# Review of a nanobody design against a Polaribacter DUF1684 protein

This site on the DUF1684 domain-containing protein from Polaribacter posed a mixed chemical problem. A binder had to cover several tyrosine rings and a phenylalanine while also accommodating the hydroxyls, charged side chains and exposed backbone among them, groups that are costly to bury without a partner.

Target sequence: MVNAKLTKTENAPIFEMATTTDRKPLYKEYGILEFNIKGTNCTLTIYQSQAEAEDEKYKNYLFLPFTDDTSGEDSYGGGRYMDVFTTDEKPNGTIELNFNNTYNPYCAYNEKYSCPLTPRKNHLDIEIKAGVKVFKKH

Starting nanobody (VHH) sequence: EVQLVESGGGLVQTGDSLRLSCAASGSTFPFPNMAWFRQAPGKQRELVARVILEVPPQYADFAKVRFTISRDTAKQTVYLQMSSLRPEDTAVYYCAVRDDFRAYWGQGTQVTVSS

Predicted starting complex, target first:
């Protein structure tokens, strides 16, 4: 687990997130996560789907796509996703990230699925060895 | 509209077993991503188990030995079989599914394990 400082982004514009298909789901930047792994300062932008933000039952669900130095080697080349919840933010403005709970985009397993493309700025210049690895069939 | 209804929670004693169910309606079951999460009082919501497509399930470390996620497409239901329950397993358990467009969550079912 890693403790990250979450700085929420006020008045973020709604944008169309690119996917592996023609689908363009609406997202906005929720905030920026800052954390340190083995002396390396890391930054990830975390996003909120507007379909979920408009529904009281689901508005606490955030989307964290990332790539790291294992992407395309020991892990899927398109990166991995992590689910994060706004209700997990602590009073001191931090949130715990558990990279053991990451998962592959569905299109890593079947290309007919439509997957959000990991934004280029969400690349970590380290190896995240925890979590799901590349799926290989024979 | 997709709706998820969890059931099977309750008050049990240490060492007991429970099977949680999550019935989906208004959906194209199975979902590409189906999971169980739990949240104990004062703790962060945590993954218990996840299955994506036909890939072997992912389990949290505490669940690897004692819990099993499964599904029944004919019944449009996701299960969590819990065995050897302990007081620290006391939590609200949530079913979650995700498709290409969004995630859906159930209301949760309370599991209370007394010593």
């Amino acid at each position: 687990m890693v403790n990250a400082k979450l700085t929420k982004t006020e008045n973020a514009p709604i944008f169309e997130m690119a996917t592996t298909t023609d689908r363009k789901p609406l997202y906005k930047e929720y905030g920026i996560l800052e954390f340190n792994i083995k002396g390396t300062n890391c930054t990830l932008t975390i996003y909120q789907s507007q379909a979920e933000a408009e529904d009281e039952k689901y508005k606490n669900y955030l989307f964290l796509p990332f790539t790291d130095d294992t992407s395309g080697e020991d892990s899927y080349g398109g990166g991995r996703y992590m689910d994060v919840f706004t209700t997990d933010e602590k009073p001191n403005g931090t949130i715990e990230l558990n990279f053991n709970n990451t998962y592959n985009p569905y299109c890593a397993y079947n290309e007919k699925y439509s997957c959000p493309l990991t934004p280029r700025k969400n690349h970590l210049d380290i190896e995240i060895k925890a979590g799901v690895k590349v799926f290989k069939k024979h | 509209e997709v709706q998820l209804v969890e059931s099977g929670g309750g008050l049990v004693q240490t060492g007991d077993s429970l099977r949680l169910s999550c019935a989906a309606s208004g959906s194209t079951f199975p979902f590409p991503n189906m999971a169980w999460f739990r949240q104990a009082p004062g703790k962060q919501r945590e993954l218990v188990a996840r299955v994506i497509l036909e890939v072997p399930p992912q389990y949290a470390d505490f669940a690897k030995v004692r819990f099993t996620i499964s599904r029944d497409t004919a019944k449009q239901t996701v299960y969590l079989q819990m065995s050897s329950l302990r007081p620290e397993d006391t939590a609200v358990y949530y079913c979650a599914v995700r498709d290409d467009f969004r995630a859906y969550w159930g209301q949760g079912t309370q599991v209370t394990v007394s010593s």

Residues are numbered sequentially along each chain, without an antibody numbering scheme. All structures and binding outcomes here were computational predictions, and none was measured.

At the start, the binder's CDR1 and CDR2 lay against target Y103, Y106, Y109 and Y113. CDR3 reached target R23, E52, Y58 and S114, among others, and framework residues covered target F85. Each step made one mutation in the reference, meaning the best design up to that point, and was compared with it.

Step 1. Y104F, in the binder's CDR3, came out level with the reference in the prediction. Tyrosine and phenylalanine both rested against target Y58, which suggested that the ring made this contact and the hydroxyl added little. The starting design remained the reference.

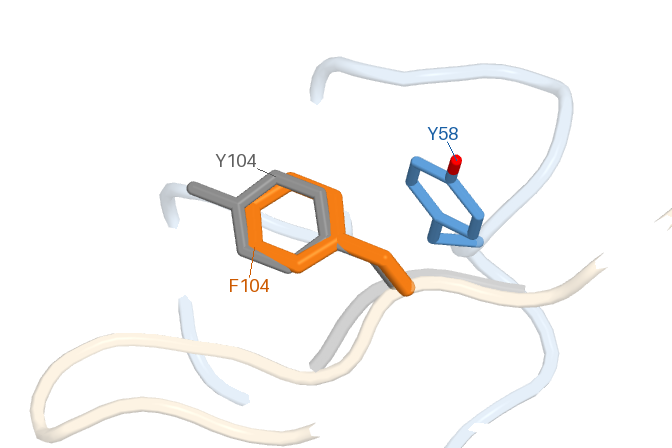
Binder mutation Y104F beside target Y58, with the old side chain in gray, the new one in orange and the target in blue. Each close-up shows one of several predicted models, with close polar atoms joined by dashes; the text goes by what most predictions agree on, which may be fewer bonds.

Step 2. L53I, in CDR2, came out behind in the prediction. The leucine had lain against target Y109 and Y113, but the isoleucine variant could not be placed reliably, so its contacts were unknown. Isoleucine is as large as leucine but branches closer to the backbone, a shape that may have suited these rings less well. Leucine stayed.

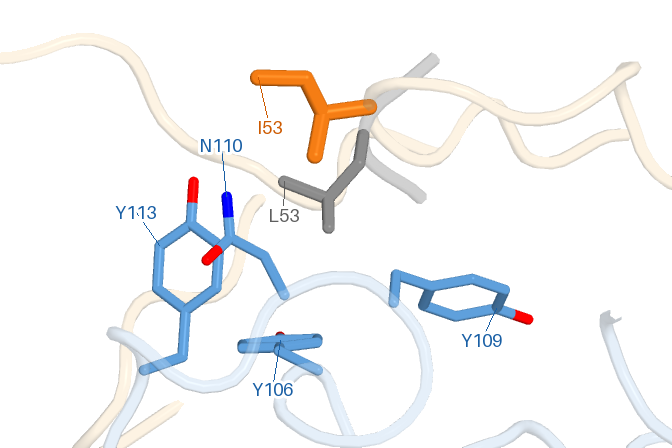
Binder mutation L53I with target Y106, Y109, N110 and Y113.

Step 3. With D100N in CDR3, the design fell behind in the prediction. Binder D100 had touched target S114 and hydrogen-bonded to its backbone, while its own backbone bonded to target R23. The asparagine variant gave no dependable structure to compare. Because asparagine keeps roughly the shape of aspartate, the missing negative charge was a plausible cause. The mutation was dropped.

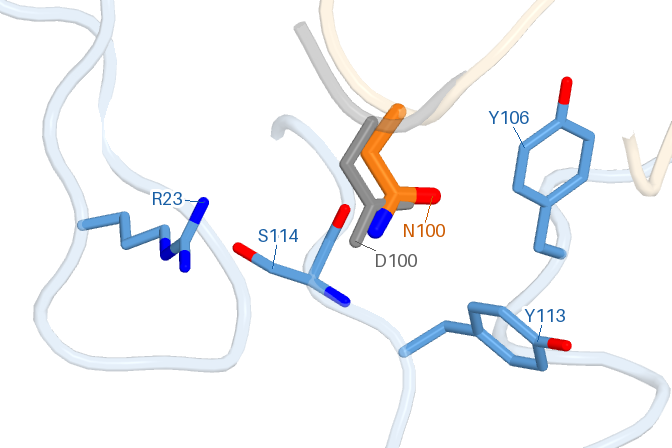
Binder mutation D100N with target R23, Y106, Y113 and S114.

Step 4. The CDR1 mutation P32I came out ahead in the prediction and became part of the reference. Isoleucine met the same target residues as proline, Y106 and Y113. Nearby, binder N33 gained a hydrogen bond to target Y106 and binder I52 settled against that ring, although binder D100 lost its packing with target S114. A larger nonpolar side chain, or a backbone freed from the proline ring, may have improved the fit around the tyrosines.

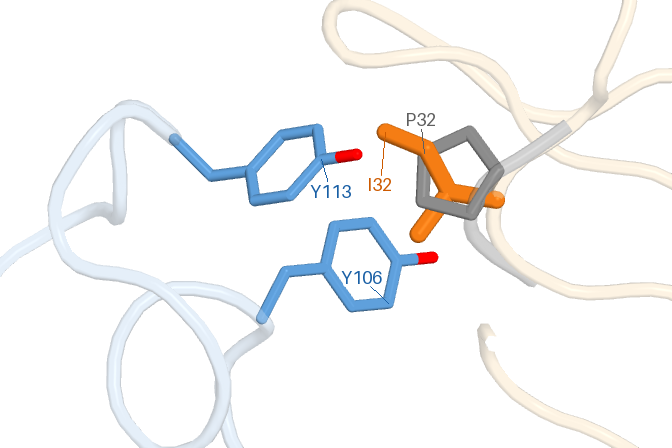
Binder mutation P32I with target Y106 and Y113.

Step 5. L53F, in CDR2, finished behind the reference in the prediction and was not kept. The modelled placement was too uncertain to show what replaced leucine's contacts with target Y109 and Y113. Aromatic rings often pair well with tyrosines, but here the larger, flatter side chain may not have fitted the space.

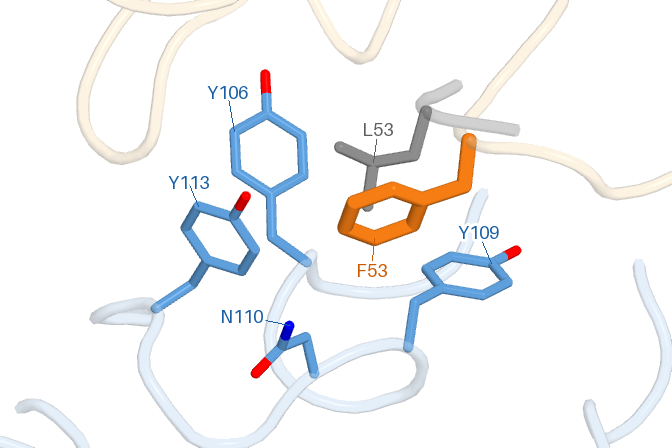
Binder mutation L53F with target Y106, Y109, N110 and Y113.

Step 6. The prediction put N33H, in CDR1, far ahead, and the mutation was carried forward alongside I32. Asparagine had both packed against target Y106 and hydrogen-bonded to it. Histidine did the same and also reached target Y103, so a polar ring probably suited this spot by covering more aromatic surface while keeping the bond. Elsewhere, binder D100 again lay against target S114, and binder R98 gave up its contacts with target Y61 and Y106.

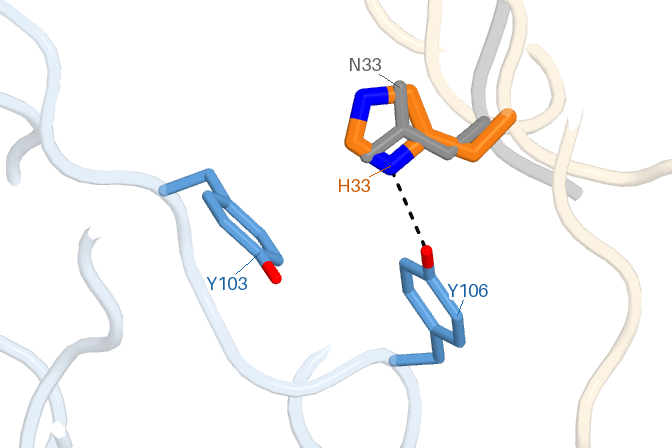
Binder mutation N33H with target Y103 and Y106.

Step 7. D100Y, in CDR3, came out far behind in the prediction. Like aspartate in the reference, tyrosine touched target Y113 and S114 and bonded to the S114 backbone. Binder R98 even added hydrogen bonds to target Y61 and Y106, and binder R102 formed a salt bridge with target D55. The contacts therefore did not explain the result, though lost charge or added bulk might have. Aspartate was retained.

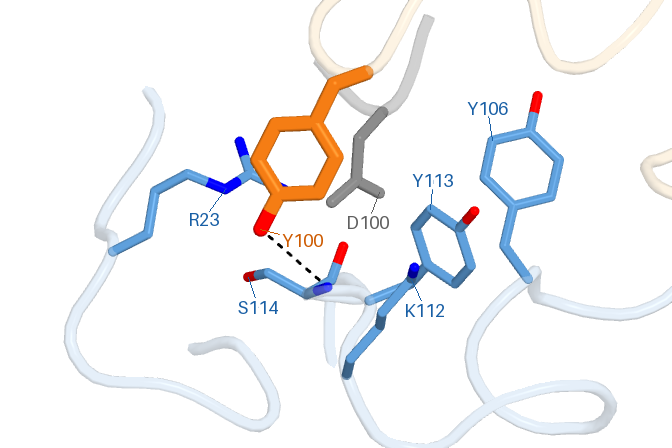
Binder mutation D100Y with target R23, Y106, K112, Y113 and S114.

Step 8. I32P restored the original CDR1 proline and left the design far behind in the prediction. Proline still met target Y106 and Y113, and CDR3 gained contacts with target R23, D55 and Y61, so no lost contact accounted for the drop. The reversal did show that the predicted preference for isoleucine held with binder H33 present, and I32 stayed.

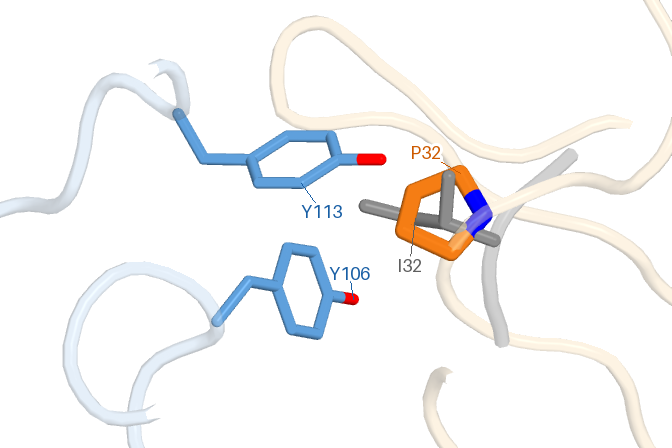
Binder mutation I32P with target Y106 and Y113.

Step 9. In CDR2, L53P fell far behind in the prediction and was discarded. Where leucine had spanned target Y109 and Y113, proline only grazed Y113. Binder R50 also lost its salt bridge to target D83, binder I52 left target Y103, and the backbone of binder R45 lost its bond to target D88. New contacts from binder L47 and R98 did not compensate. Proline's short reach and constrained backbone may have disturbed the fit well beyond its own position.

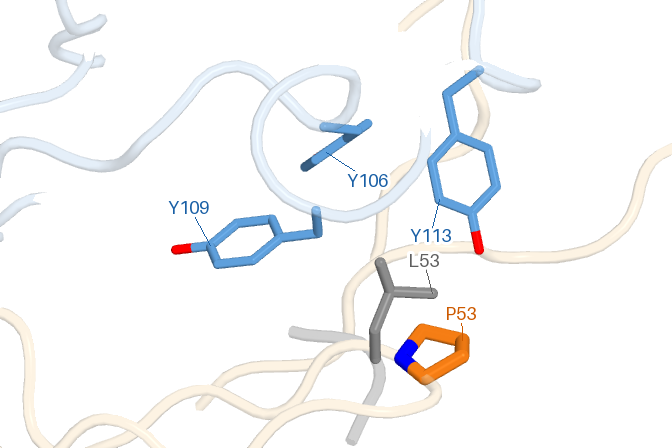
Binder mutation L53P with target Y106, Y109 and Y113.

Step 10. R50N, in CDR2, ended far behind the reference in the prediction. Arginine had formed a salt bridge with target D83, bonded to the backbone of target N101 and lain along target Y103. Asparagine kept only a faint touch on Y103, and binder Q58 lost its bond to the backbone of target N100. The short, neutral amide apparently lacked the reach and charge for these roles, so arginine remained.

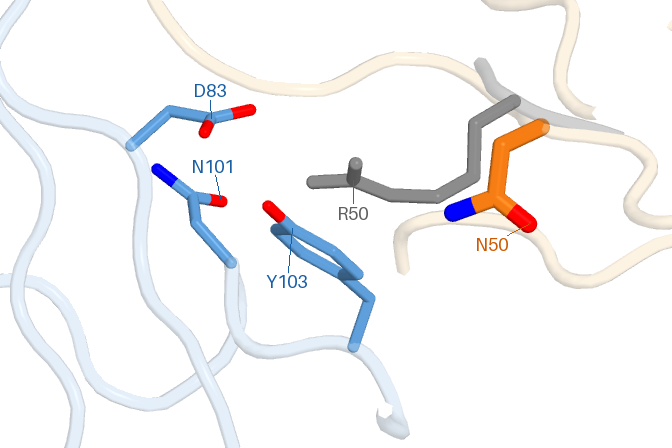
Binder mutation R50N with target D83, N101 and Y103.

Step 11. With D100E in CDR3, the design came out ahead in the prediction and became the reference. Glutamate kept the contact with target Y113 and the bond to the target S114 backbone, but no longer packed against S114. Binder R102 also lost contact with target Y58. No new contact explained the gain; the extra methylene may have let the carboxylate sit more comfortably while preserving its charge.

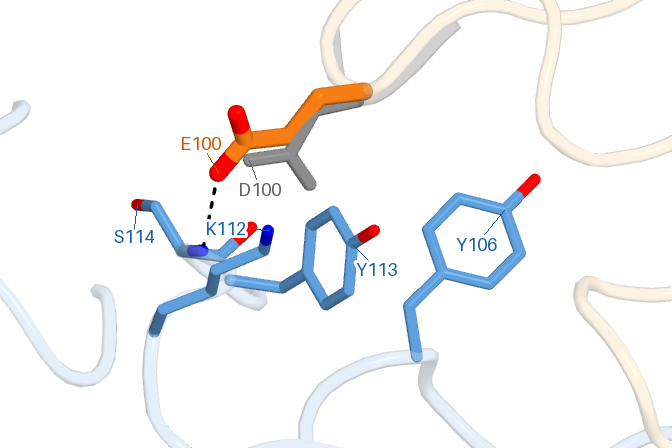
Binder mutation D100E with target Y106, K112, Y113 and S114.

Step 12. The CDR2 mutation Q58D trailed the reference in the prediction and was not adopted. Glutamine had hydrogen-bonded to the backbone of target N100 and T102, whereas aspartate scarcely reached T102. Binder R50 lost its salt bridge to target D83, although a few contacts formed elsewhere. Aspartate is shorter and its carboxylate cannot donate a hydrogen bond, which probably made it a poorer partner for this stretch of backbone.

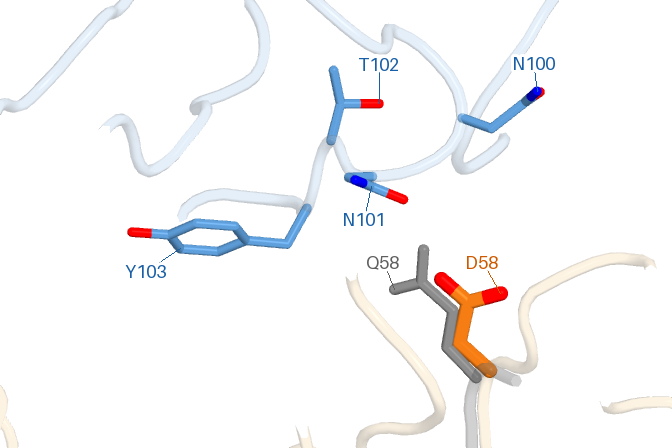
Binder mutation Q58D with target N100, N101, T102 and Y103.

Step 13. The prediction placed E100P, in CDR3, far behind. Proline stayed against target Y113 but lost the bond to the target S114 backbone, and the salt bridge from binder R50 to target D83 disappeared too. Added contacts from binder V55 and R98 did not offset this. Removing the carboxylate was a likely cause, perhaps compounded by a stiffer loop. Glutamate stayed.

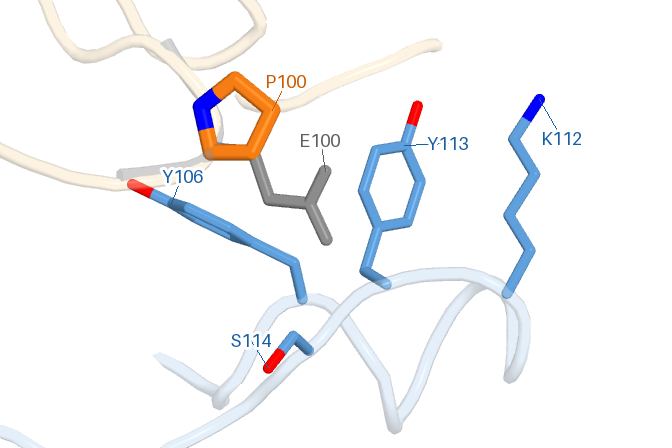
Binder mutation E100P with target Y106, K112, Y113 and S114.

Step 14. R50D reversed a charge in CDR2 and came out behind in the prediction. Arginine's links to target D83 and N101 were gone, leaving a marginal contact with target Y103. Binder I52 also lost target Y103, and binder Q58 lost its bond to the target N100 backbone. As with asparagine, a short side chain without positive charge seemed unable to replace arginine, and the reference was unchanged.

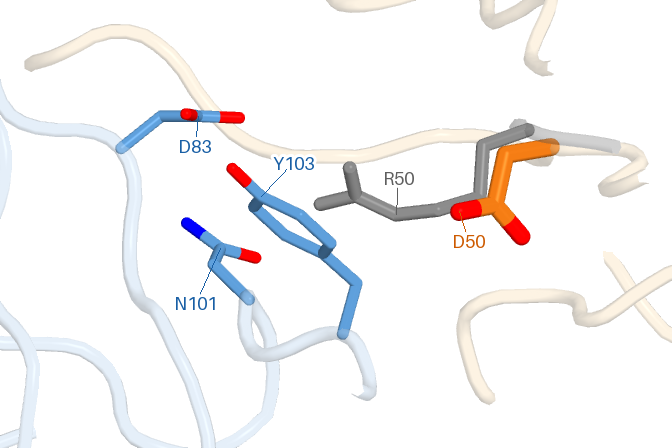
Binder mutation R50D with target D83, N101 and Y103.

Step 15. R102F, in CDR3, landed behind in the prediction and was set aside. In this reference the arginine packed only against target A51, as did phenylalanine, while binder W105 lost its contact with target Y61. That loss may have mattered. A positive side chain may also have been better suited to the nearby acidic target residues E52 and D55, even without a direct salt bridge.

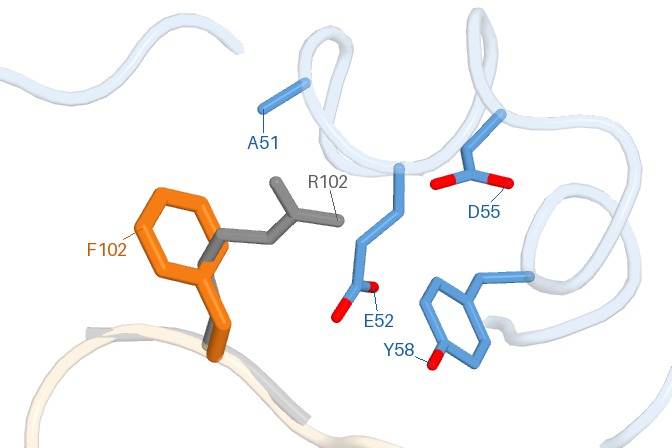
Binder mutation R102F with target A51, E52, D55 and Y58.

Step 16. For F101L, in CDR3, the prediction came out behind the reference. Phenylalanine had rested against target R23, which leucine only brushed, and neighbouring binder E100 lost its bond to the target S114 backbone. An aromatic face can interact favorably with arginine's flat, charged end, and the ring may also have steadied the loop. Phenylalanine was kept.

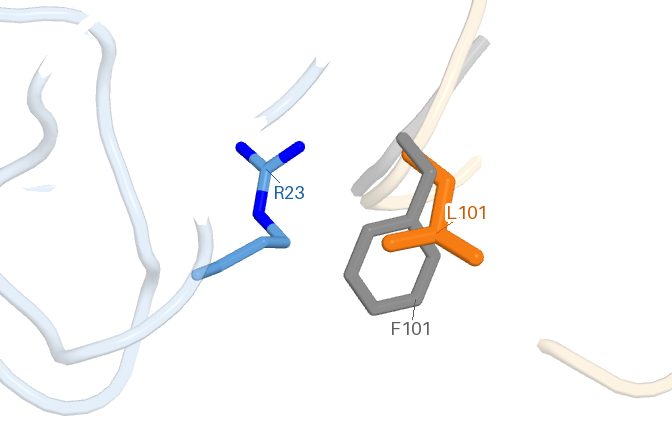
Binder mutation F101L with target R23.

Step 17. E100L, in CDR3, came out far behind in the prediction. Leucine preserved the contact with target Y113 but lost the hydrogen bond to the target S114 backbone. Binder V55 reached target F135 and binder R98 bonded to target Y61, without making up the difference. Nonpolar packing alone appeared insufficient here, and glutamate remained.

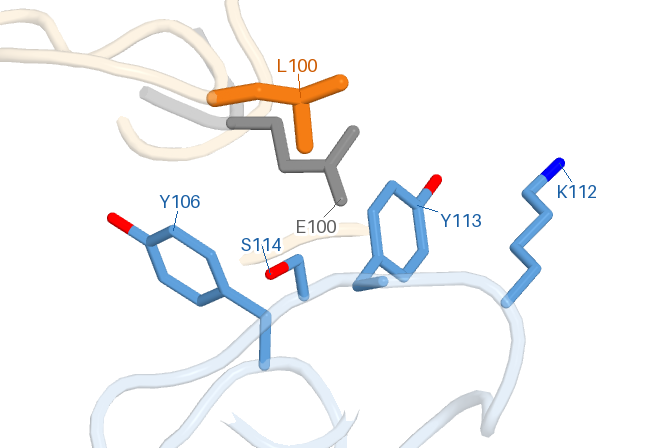
Binder mutation E100L with target Y106, K112, Y113 and S114.

The best design overall was the reference established in step 11, carrying P32I, N33H and D100E. It came out far ahead of the starting nanobody in the prediction, and its interface was modelled with confidence.

Final nanobody sequence: EVQLVESGGGLVQTGDSLRLSCAASGSTFPFIHMAWFRQAPGKQRELVARVILEVPPQYADFAKVRFTISRDTAKQTVYLQMSSLRPEDTAVYYCAVRDEFRAYWGQGTQVTVSS

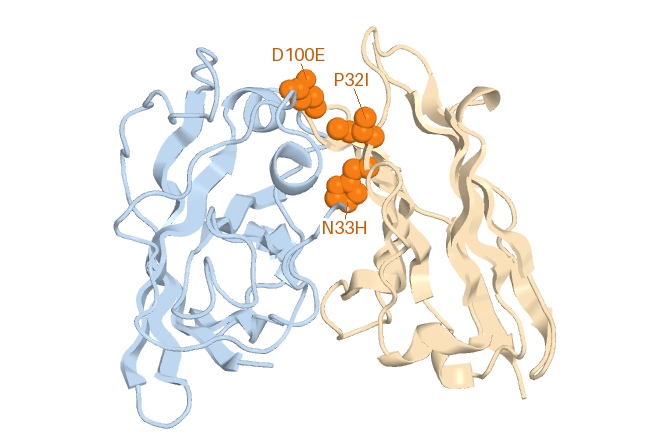
The whole final complex, with the target in pale blue, the binder in pale orange and the side chains changed by P32I, N33H and D100E as orange spheres.

The predictions favored a binder that fitted closely around the target's tyrosines. In CDR1, that meant isoleucine at position 32 against target Y106 and Y113, and histidine at 33, a polar ring that covered target Y103 and Y106 while bonding to the latter. In CDR2, they favored leucine at 53 against target Y109 and Y113, the long, positive arginine at 50 toward target D83, and glutamine's amide at 58 against the target backbone.

In CDR3, the predictions favored an acid at binder position 100, with glutamate ahead of aspartate. Every neutral replacement fell behind, even tyrosine, which kept the hydrogen bond, so charge probably mattered although no salt bridge was modelled there. Phenylalanine was preferred at binder 101 beside target R23, and arginine at binder 102, while either tyrosine or phenylalanine served at binder 104. Framework residues F37, R45 and W105 covered target F85 in both the starting and final designs, but were never varied.

The changes to avoid, according to the predictions, were proline at binder positions 32, 53 or 100, isoleucine or phenylalanine at 53, the shorter side chains tried at 50, 58 and 101, and removal of the charge at 100 or 102.